Minibinder variants against a LysR family transcriptional regulator

The target was a DNA-binding transcriptional regulator of the LysR family from Hyphomicrobiales, possibly just one domain of it.

Target sequence: MTVHFDLAALGMLVAVAETGGFTAASARLGRTQSAISVRIQDLESQLGHKLLERSRRGVTPTDAGERLIAHARRLLAVEREALADLAGDTPSGRLRIGIPDDYMDAYLRPLIARFAAEHPKVELEVRCDLSKRIEPALLAGEYDLAVVTQDPKKPMGEVLRREPMVWVAGRGHRPELQETLPLALFSEGCRARPRILAALSTAGKAHRLVFSCSHTSGVLSAVEAGFCVAAITESAIPPSLRRLGPAEDLPPLFELTVGLMMAPRPDLAARRFADALREEMSLLRLAA

Starting minibinder, 87 residues: SQNDDFNKFIDEAMPDVREIARILQKFYNGKGDDDDIEKNLRILRALLRRVKRFLDNPDGIDEETKEDGKYLKYQIETLIYYYEELQ

Predicted starting complex, target first:
């Protein structure tokens, strides 16, 4: 006998987790608290794991609950897609997306193949550019949606994620031991670049720019080659690199805030892509 | 109606706001005309006063139109910020 998930129970589990309690989930779902509780208890009994626990903050997921909720969101999304397909609600047309290069591998690559397979009538047009160029271009109507590194003085869009910046070097190399730190940076105009330089200058850390590239792969290749150090987002660190910090006499860094911007009155393709992106960011948080 | 008036204002303002955004892109590409900075700030500030007046007096305006107006206000405020950075 194979175990099959009760999708209604998964939906109830997700609602309780998102609202923090059975009372709020009952209101959202239009079901009694007892009905929700019974269905979740049946699911727990079927799986042999407790999925929720009570705390001072209300109801929270257990470790098993968190793992199942991540899968439950994906299963429920497939259910919604199937229902939309039967209703004839099919995304189509060209979707124009702006994104900084440093987020392509971490954010878009995991979802592009899935989205293209699920929505074959949508033509994805992705352009890489600096956030400060993407923002006015979206306002000018050149994009349907965009991912940006927010300017802290004027944050634009909804927050998707806060990305820690981390110092890295190539394994088997010690460029950080040089008296003048050999530094690789993304090209000028990147919002992280002046903040990285300010952190080094504030700490009085002698440094010299030895490599600059507008592409993440170029910066990573230079660091892997072993002649320089870089600061990159935590999500972009490949296994070939090692993390550096205060033990290597490097100053503390900062977080970048990643935002999602939408053109007004987004069509179905834009809305579906935005939802897929939000979901991908939620999965990254749980995996961390 | 108030709702029709706000929708008409939004529809008429949006092309101007998009063009002003396109002109801002020229500055980032090294092709901007400095005379446009003060001109576009005056236009944006006038549009901001108009959209605020509608949003501050929302009686008779439906939720969709209010959201469109809030987005227009956001666009205008953002463009003012970037044009002021050019000065």
């Amino acid at each position: 006998m194979t175990v099959h998930f009760d999708l209604a129970a998964l939906g109830m589990l997700v609602a309780v987790a998102e609202t923090g309690g059975f009372t709020a989930a009952s209101a959202r779902l239009g079901r009694t608290q007892s009905a929700i509780s019974v269905r979740i208890q049946d699911l727990e009994s079927q799986l042999g794991h407790k999925l929720l626990e009570r705390s001072r903050r209300g109801v929270t997921p257990t470790d098993a609950g968190e793992r199942l909720i991540a899968h439950a969101r994906r299963l429920l999304a497939v259910e919604r897609e199937a229902l939309a397909d039967l209703a004839g609600d099919t995304p189509s047309g060209r979707l124009r997306i702006g994104i900084p290069d440093d987020y392509m591998d971490a954010y878009l690559r995991p979802l592009i193949a899935r989205f293209a397979a699920e929505h074959p009538k949508v033509e994805l047009e992705v352009r890489c550019d600096l956030s400060k160029r993407i923002e006015p271009a979206l306002l000018a109507g050149e994009y349907d949606l965009a991912v940006v590194t927010q300017d802290p003085k004027k944050p634009m869009g909804e927050v998707l994620r806060r990305e820690p910046m981390v110092w890295v070097a190539g394994r088997g190399h010690r460029p950080e031991l040089q008296e003048t730190l050999p530094l690789a940076l993304f090209s000028e105009g990147c919002r992280a670049r002046p903040r990285i330089l300010a952190a080094l200058s504030t700490a009085g850390k002698a440094h010299r720019l030895v490599f600059s590239c507008s592409h993440t792969s170029g910066v990573l290749s230079a660091v892997e080659a072993g002649f320089c150090v870089a600061a990159i987002t935590e999500s972009a660190i490949p296994p070939s690199l090692r993390r550096l910090g205060p033990a290597e006499d490097l100053p503390p860094l900062f977080e970048l805030t990643v935002g999602l911007m939408m053109a007004p009155r987004p069509d179905l393709a834009a809305r579906r892509f935005a939802d897929a992106l939000r979901e991908e960011m939620s999965l990254l948080r749980l995996a961390a | 109606s108030q709702n029709d008036d706000f929708n008409k204002f939004i529809d008429e303002a949006m092309p101007d706001v998009r063009e002003i955004a396109r002109i801002l892109q020229k500055f980032y590409n090294g092709k901007g005309d400095d005379d446009d900075i003060e001109k576009n700030l005056r236009i944006l500030r006038a549009l901001l006063r108009r959209v605020k007046r509608f949003l501050d007096n929302p009686d008779g305006i439906d939720e969709e139109t209010k959201e469109d107006g809030k987005y227009l206000k956001y666009q205008i405020e953002t463009l003012i910020y970037y044009y002021e950075e050019l000065q």

The site on the target comprised a helix bearing E135, P136, L139 and A140, along with loops bearing E142, D151, K154, M156, P264 and R265. In the starting design, binder helix 1 lay against target P136 to E142, while binder helix 3 reached from R265 across L139 and M156 to D151. Throughout, residues numbered above 87 belong to the target and the rest to the binder.

All structures and binding effects were computed, not measured, and may be mistaken. Each variant was built on and compared with the baseline, meaning the best design up to that point.

1. With E64Q and T78W together, predicted binding went up sharply. Both mutations were in binder helix 3. E64 had only grazed target R265, and Q64 made no lasting contact. W78 rested on target L139 and M156 as threonine had, while binder Y81 lost its hydrogen bond to D151. The large indole ring plausibly covered this nonpolar patch better, but neither mutation was tested alone. Both were carried into the new baseline.

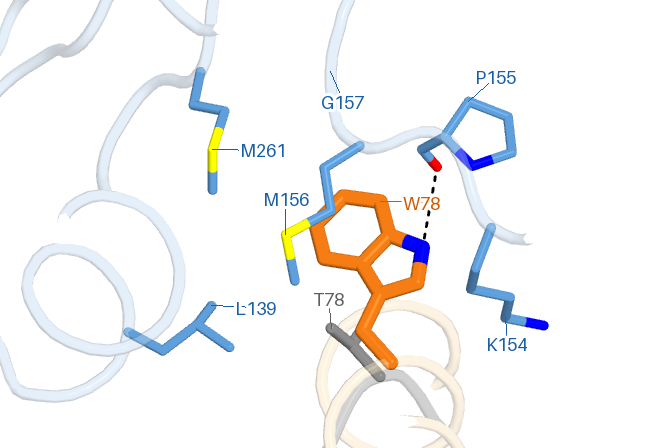
T78W beside target L139, K154 and M156, with the old side chain in gray, the new one in orange and target residues in blue. The close-ups each come from a single predicted structure, whose polar contacts are dashed; the discussion ignores those that don't recur across predictions.

2. The Y81E change seemed to hurt predicted binding. This helix 3 position leaned on target K154 as either tyrosine or glutamate. Elsewhere, binder Y28 left K132, and the gains included a hydrogen bond from binder N7 to R265. An acid might look suited to a lysine, but no salt bridge appeared, and the ring may have offered a better surface for the lysine's carbon chain.

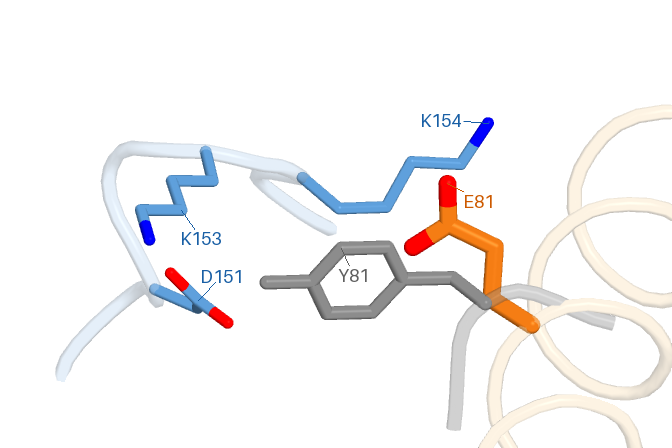
Y81E with target D151, K153 and K154.

3. Due to Y81T, the modelled interaction was undermined. Threonine also touched target K154, and binder Y28 again lost K132, although M14 gained contact with R265 and Y71 with M262. Since both a charged and a neutral replacement fell short, the broad ring was probably what mattered. Y81 was kept.

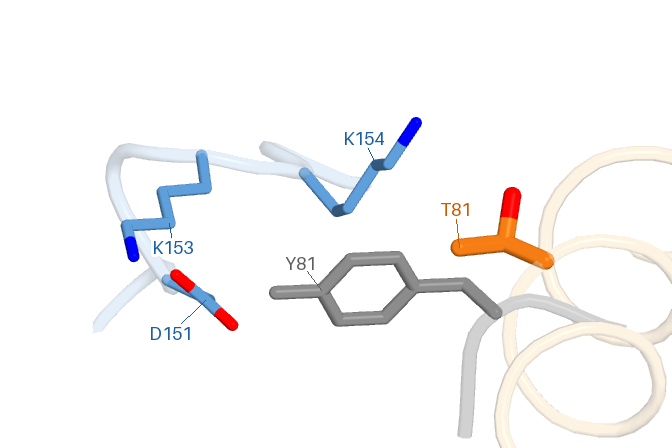
Y81T near target D151, K153 and K154.

4. What happened to predicted binding with R18Y was that it went down. In binder helix 1, arginine had lain against target A140, and tyrosine touched both A140 and L139. The wider contact did not explain the decline, and the baseline retained R18.

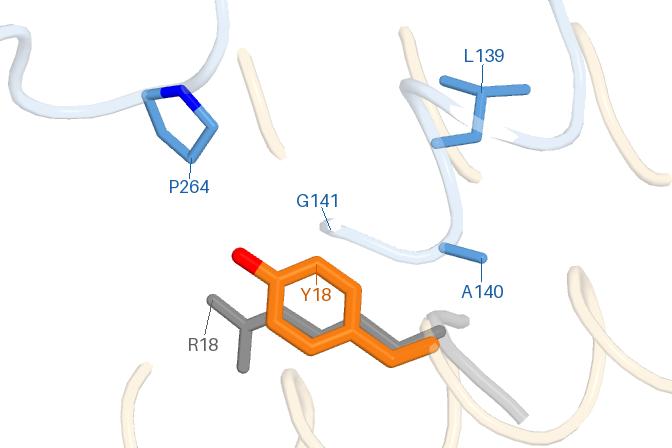
R18Y with target L139, A140, G141 and P264.

5. The paired R18M and Y82F changes appeared to hurt in the model. M18 kept arginine's contact with target A140. In helix 3, Y82 had hydrogen-bonded to target R191, whereas phenylalanine, lacking the hydroxyl, settled against E135 and M156. Among other shifts, binder Y71 lost a hydrogen bond to the M262 backbone and Q75 gained one to the L139 backbone. The missing hydroxyl may have been costly, but its effect could not be separated from that of R18M. Neither mutation was kept.

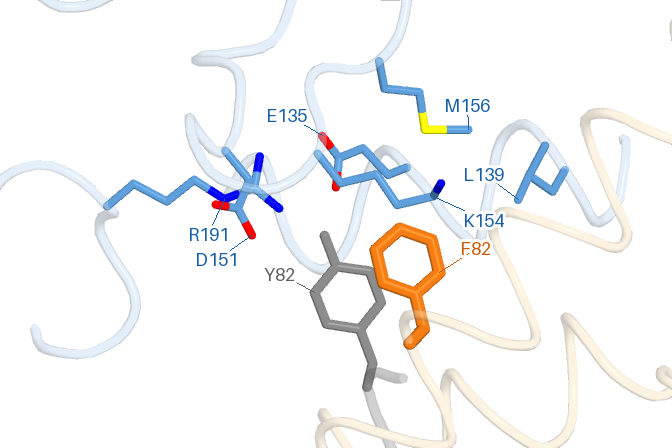
Y82F among target E135, D151, M156 and R191.

6. Due to Y74E, the predicted interaction was reinforced. In the baseline, this helix 3 tyrosine had no stable contact with the target, while glutamate lay against M156. Binder Q75 also reached M156, and N7 gained a hydrogen bond to R265. Removing a bulky, poorly engaged ring may have let the helix sit more comfortably against the loop. Y74E joined the baseline.

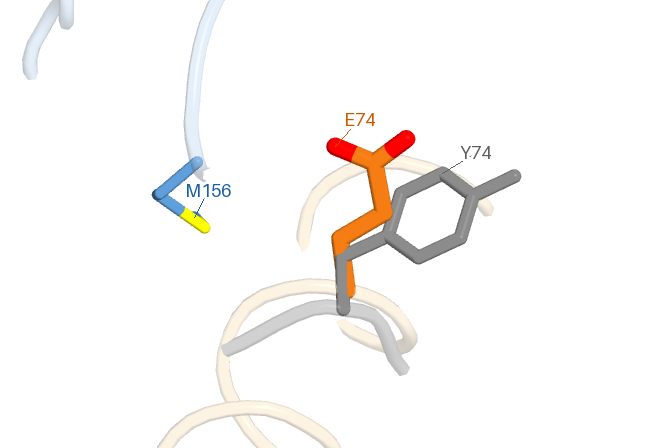
Y74E beside target M156.

7. With E74R, computed binding stayed about where it was. Arginine rested on target M156 just as glutamate had. The tolerance of a reversed charge suggested that this contact relied on the carbon portion of the side chain. The baseline kept E74.

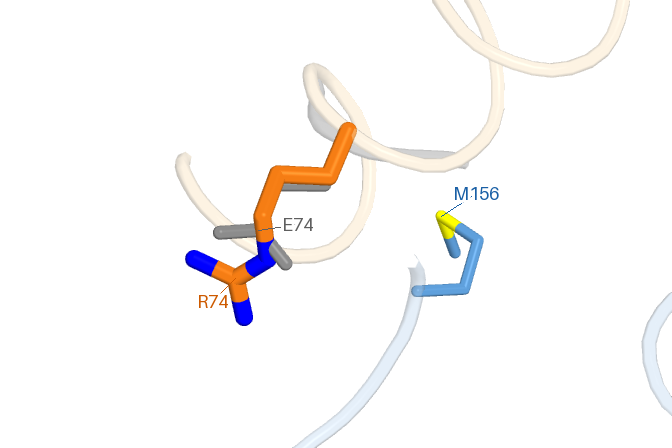
E74R beside target M156.

8. The Y28W change seemed to weaken modelled binding. In helix 1, tyrosine had touched target K132 and P136. Tryptophan instead lay against R133 and hydrogen-bonded to the K132 backbone. Toward the other end of the helix, binder N7 and D11 lost their polar links to R265, and M14 left P264. The larger ring may have displaced the helix, trading distant contacts for local ones. Y28 stayed.

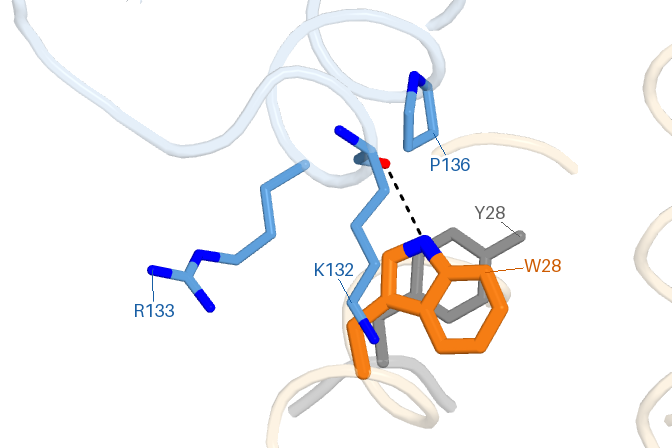
Y28W with target K132, R133 and P136.

9. Due to Y82E, the computed interaction was undermined. In this baseline, Y82 hydrogen-bonded to target D151, and glutamate put a negative charge beside that same acid. Binder W78 gained contact with K154, while Q75 lost M156. Replacing a hydrogen bond with repulsion was the likely cost, and the mutation was dropped.

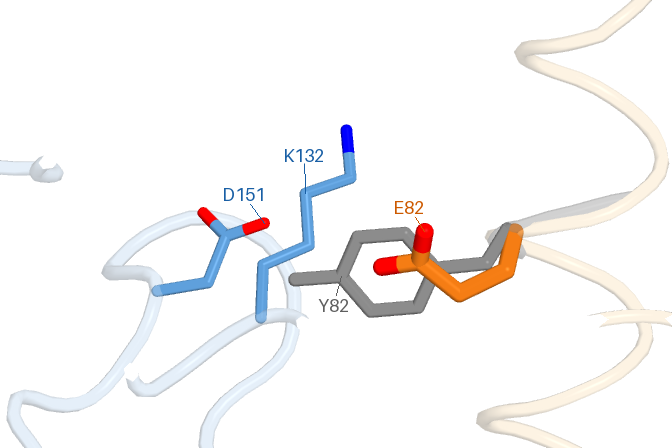
Y82E with target K132 and D151, the old binder superimposed on the new pose.

10. What happened to predicted binding with N29E and W78M was that it fell steeply. In helix 1, N29 had just brushed target R133, and E29 found no regular partner. M78 kept tryptophan's contacts with E135, L139 and M156 but did not reach P136. Binder Y81 and Y82 gained hydrogen bonds, while N7, M14 and Q75 each lost an interaction. Thinner coverage of the nonpolar patch was a plausible cause, though N29E could have contributed. Neither mutation was retained.

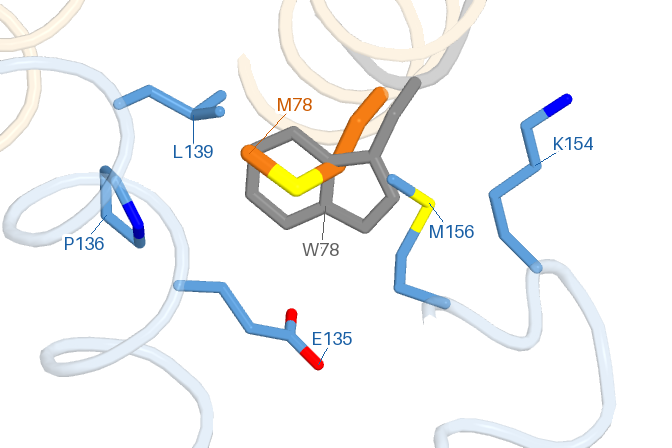
W78M among target E135, P136, L139 and M156.

11. The E74V change seemed to do next to nothing to predicted binding. Valine still touched target M156, although binder Q75 no longer did. Glutamate, arginine and valine thus performed alike, suggesting that the earlier gain here came mainly from removing tyrosine. E74 remained in the baseline.

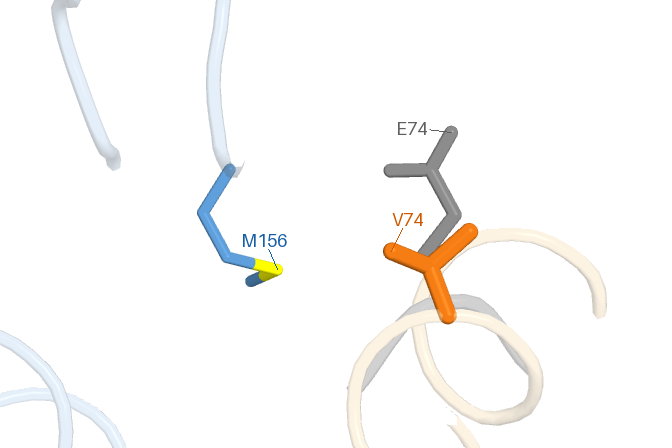
E74V beside target M156.

12. Due to D16V, the modelled interaction was weakened. Neither residue at this helix 1 position made lasting contact with the target. Binder Y81 picked up K153 and Q75 lost M156, which did not clearly account for the result. An effect on the binder's own fold was possible, as valine generally suits helices poorly. D16 was kept.

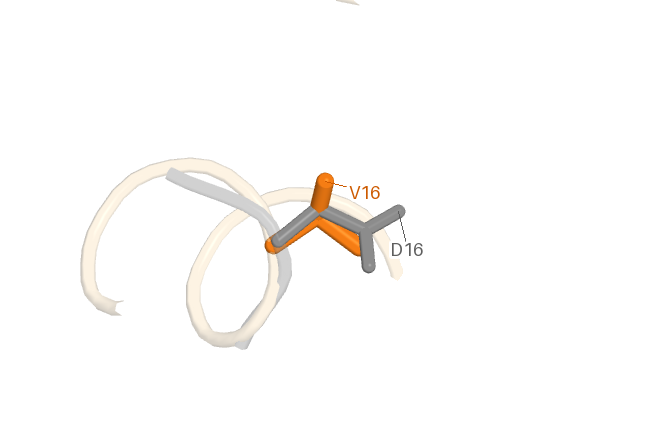
D16V with the old binder superimposed on the new pose and no target residue near enough to draw.

13. With Y71T, predicted binding went up by a large margin. In helix 3, tyrosine had lain across target M156, A263 and P264 and hydrogen-bonded to the M262 backbone. Threonine touched only P264, but its neighbours did more: binder Q75 took over the bond to M262, D68 bonded to the R265 backbone, and L72 met P264. In helix 1, Q25 lost A137 and Y28 lost K132. The smaller side chain probably let helix 3 fit more closely against the target loop. This variant became the baseline.

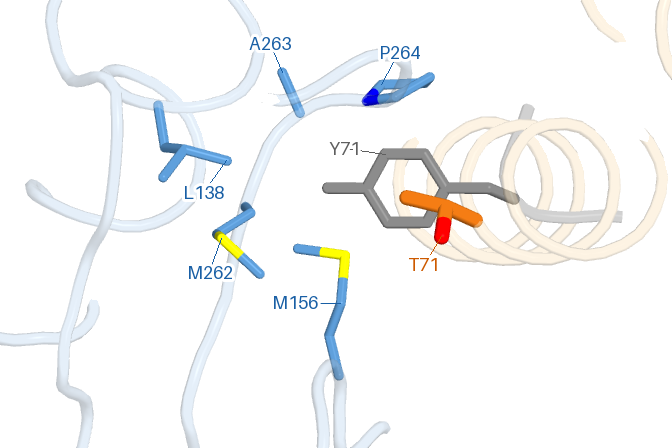
Y71T with target M156, M262, A263 and P264.

14. The Q25K change made little apparent difference in the model. In helix 1, glutamine had rested on target P136 and hydrogen-bonded to E142. Lysine kept the P136 contact and formed a salt bridge with E142. Charge pairs exposed to water often add little over a hydrogen bond, which may have been the case here. Q25 stayed.

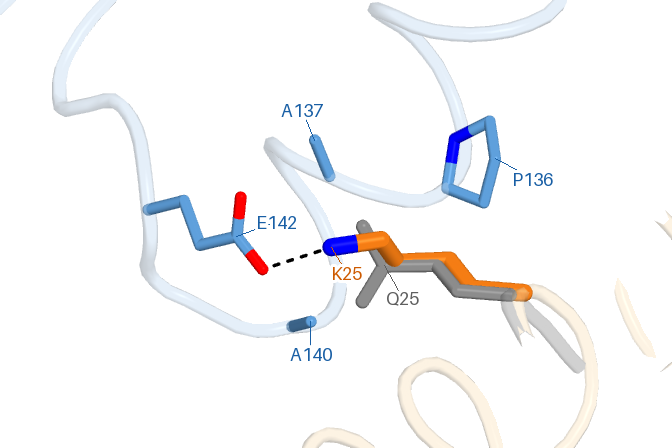
Q25K with target P136, A137, A140 and E142.

15. Under Q25I, the predicted interaction was essentially undisturbed. Isoleucine gave up the hydrogen bond to target E142 and lay against P136 and A137, while binder Q75 lost M156. Either the added nonpolar contact compensated or the bond had been worth little. The baseline was unchanged.

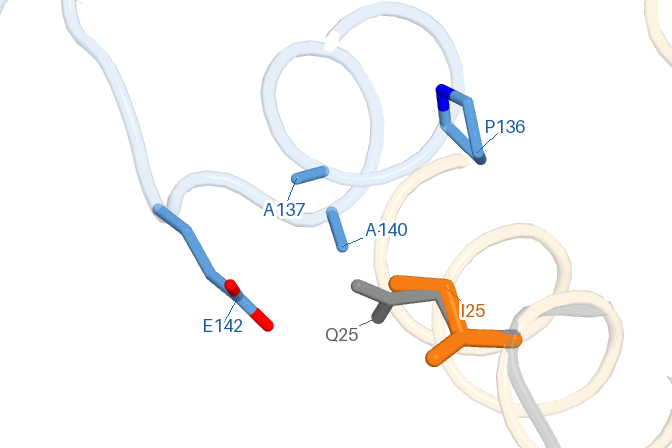
Q25I near target P136, A137, A140 and E142.

16. What happened to computed binding with N7R was that it dropped sharply. Early in helix 1, N7 had nestled against target R265, hydrogen-bonding to it through both backbone and side chain. R7 brought a second positive charge close to it. Binder D68 lost its packing and backbone hydrogen bond with R265, and M14 left P264, although Q25 and Y28 regained A137 and K132. Repulsion probably unsettled the whole group around R265, and N7 was retained.

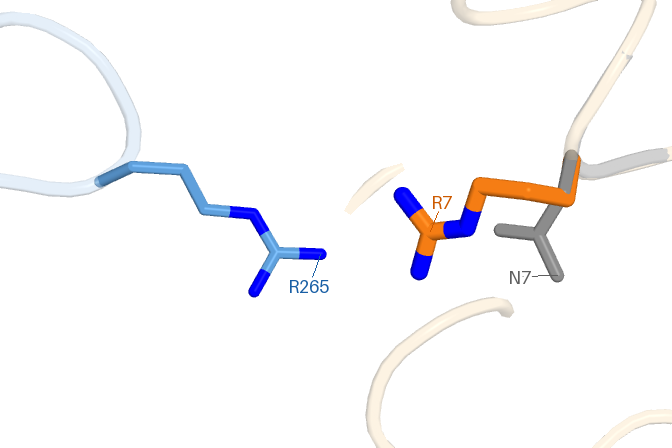
N7R beside target R265, the old binder superimposed on the new pose.

17. The combined N7R and W78L changes seemed to hurt predicted binding greatly. This time R7 had no stable target contact, binder D11 lost its salt bridge to R265, and M14 again left P264. L78 touched E135 and M156 but gave up tryptophan's contacts with P136 and L139. Gains elsewhere included binder L24 against P136. Because N7R alone had already caused a large decline, the share due to leucine was unknown. Neither mutation was kept.

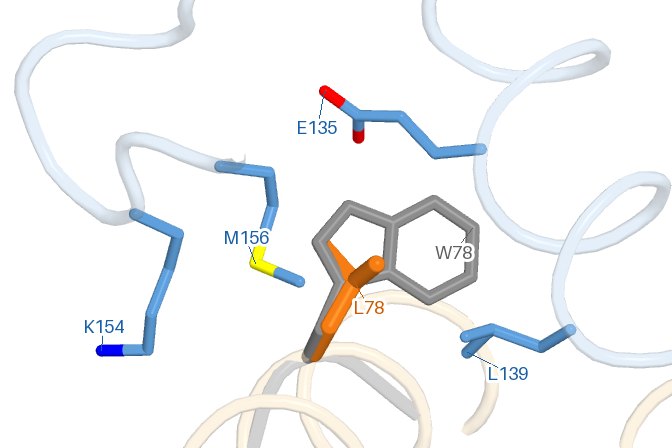
W78L with target E135, L139, K154 and M156, the old binder superimposed on the new pose.

The best design overall was variant 13, which carried E64Q, Y71T, Y74E and T78W. It ranked far above the start in predicted binding, and its interface was modelled with confidence.

Final sequence: SQNDDFNKFIDEAMPDVREIARILQKFYNGKGDDDDIEKNLRILRALLRRVKRFLDNPDGIDEQTKEDGKTLKEQIEWLIYYYEELQ

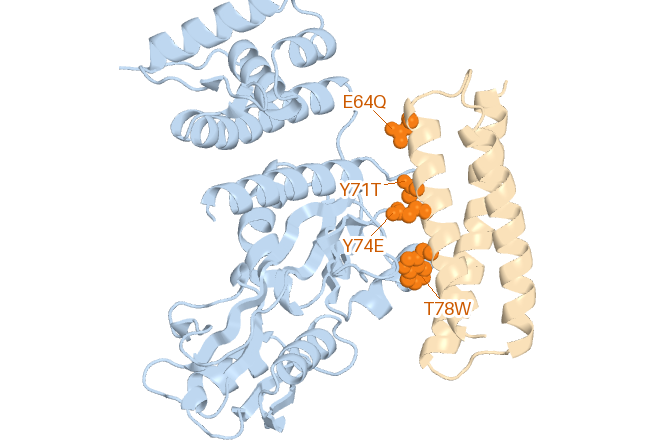
The final complex, with the target in pale blue, the binder in pale orange and side chains that differ from the start as orange spheres.

The predictions favored a binder that covered the target's nonpolar patch at P136, L139 and M156 while holding the loop from M262 to R265. On the patch, the best designs had a large aromatic residue, W78, supported by A21, Q75 and L79, although position 78 was never varied alone. At the loop, they favored neutral polar or acidic partners for R265, namely N7, D11 and D68, with M14 and L72 against P264. A small residue at binder position 71 did much better than tyrosine. Tyrosine was preferred at binder 28 beside P136, at 81 beside K154 and at 82 beside D151, and arginine was preferred at 18.

Binder position 25 accepted glutamine, lysine or isoleucine, and position 74 accepted glutamate, arginine or valine. The predictions argued against a positive charge facing target R265, an acid facing D151, tyrosine at binder 18, 71 or 74, tryptophan at 28, smaller residues at 81 and valine at 16.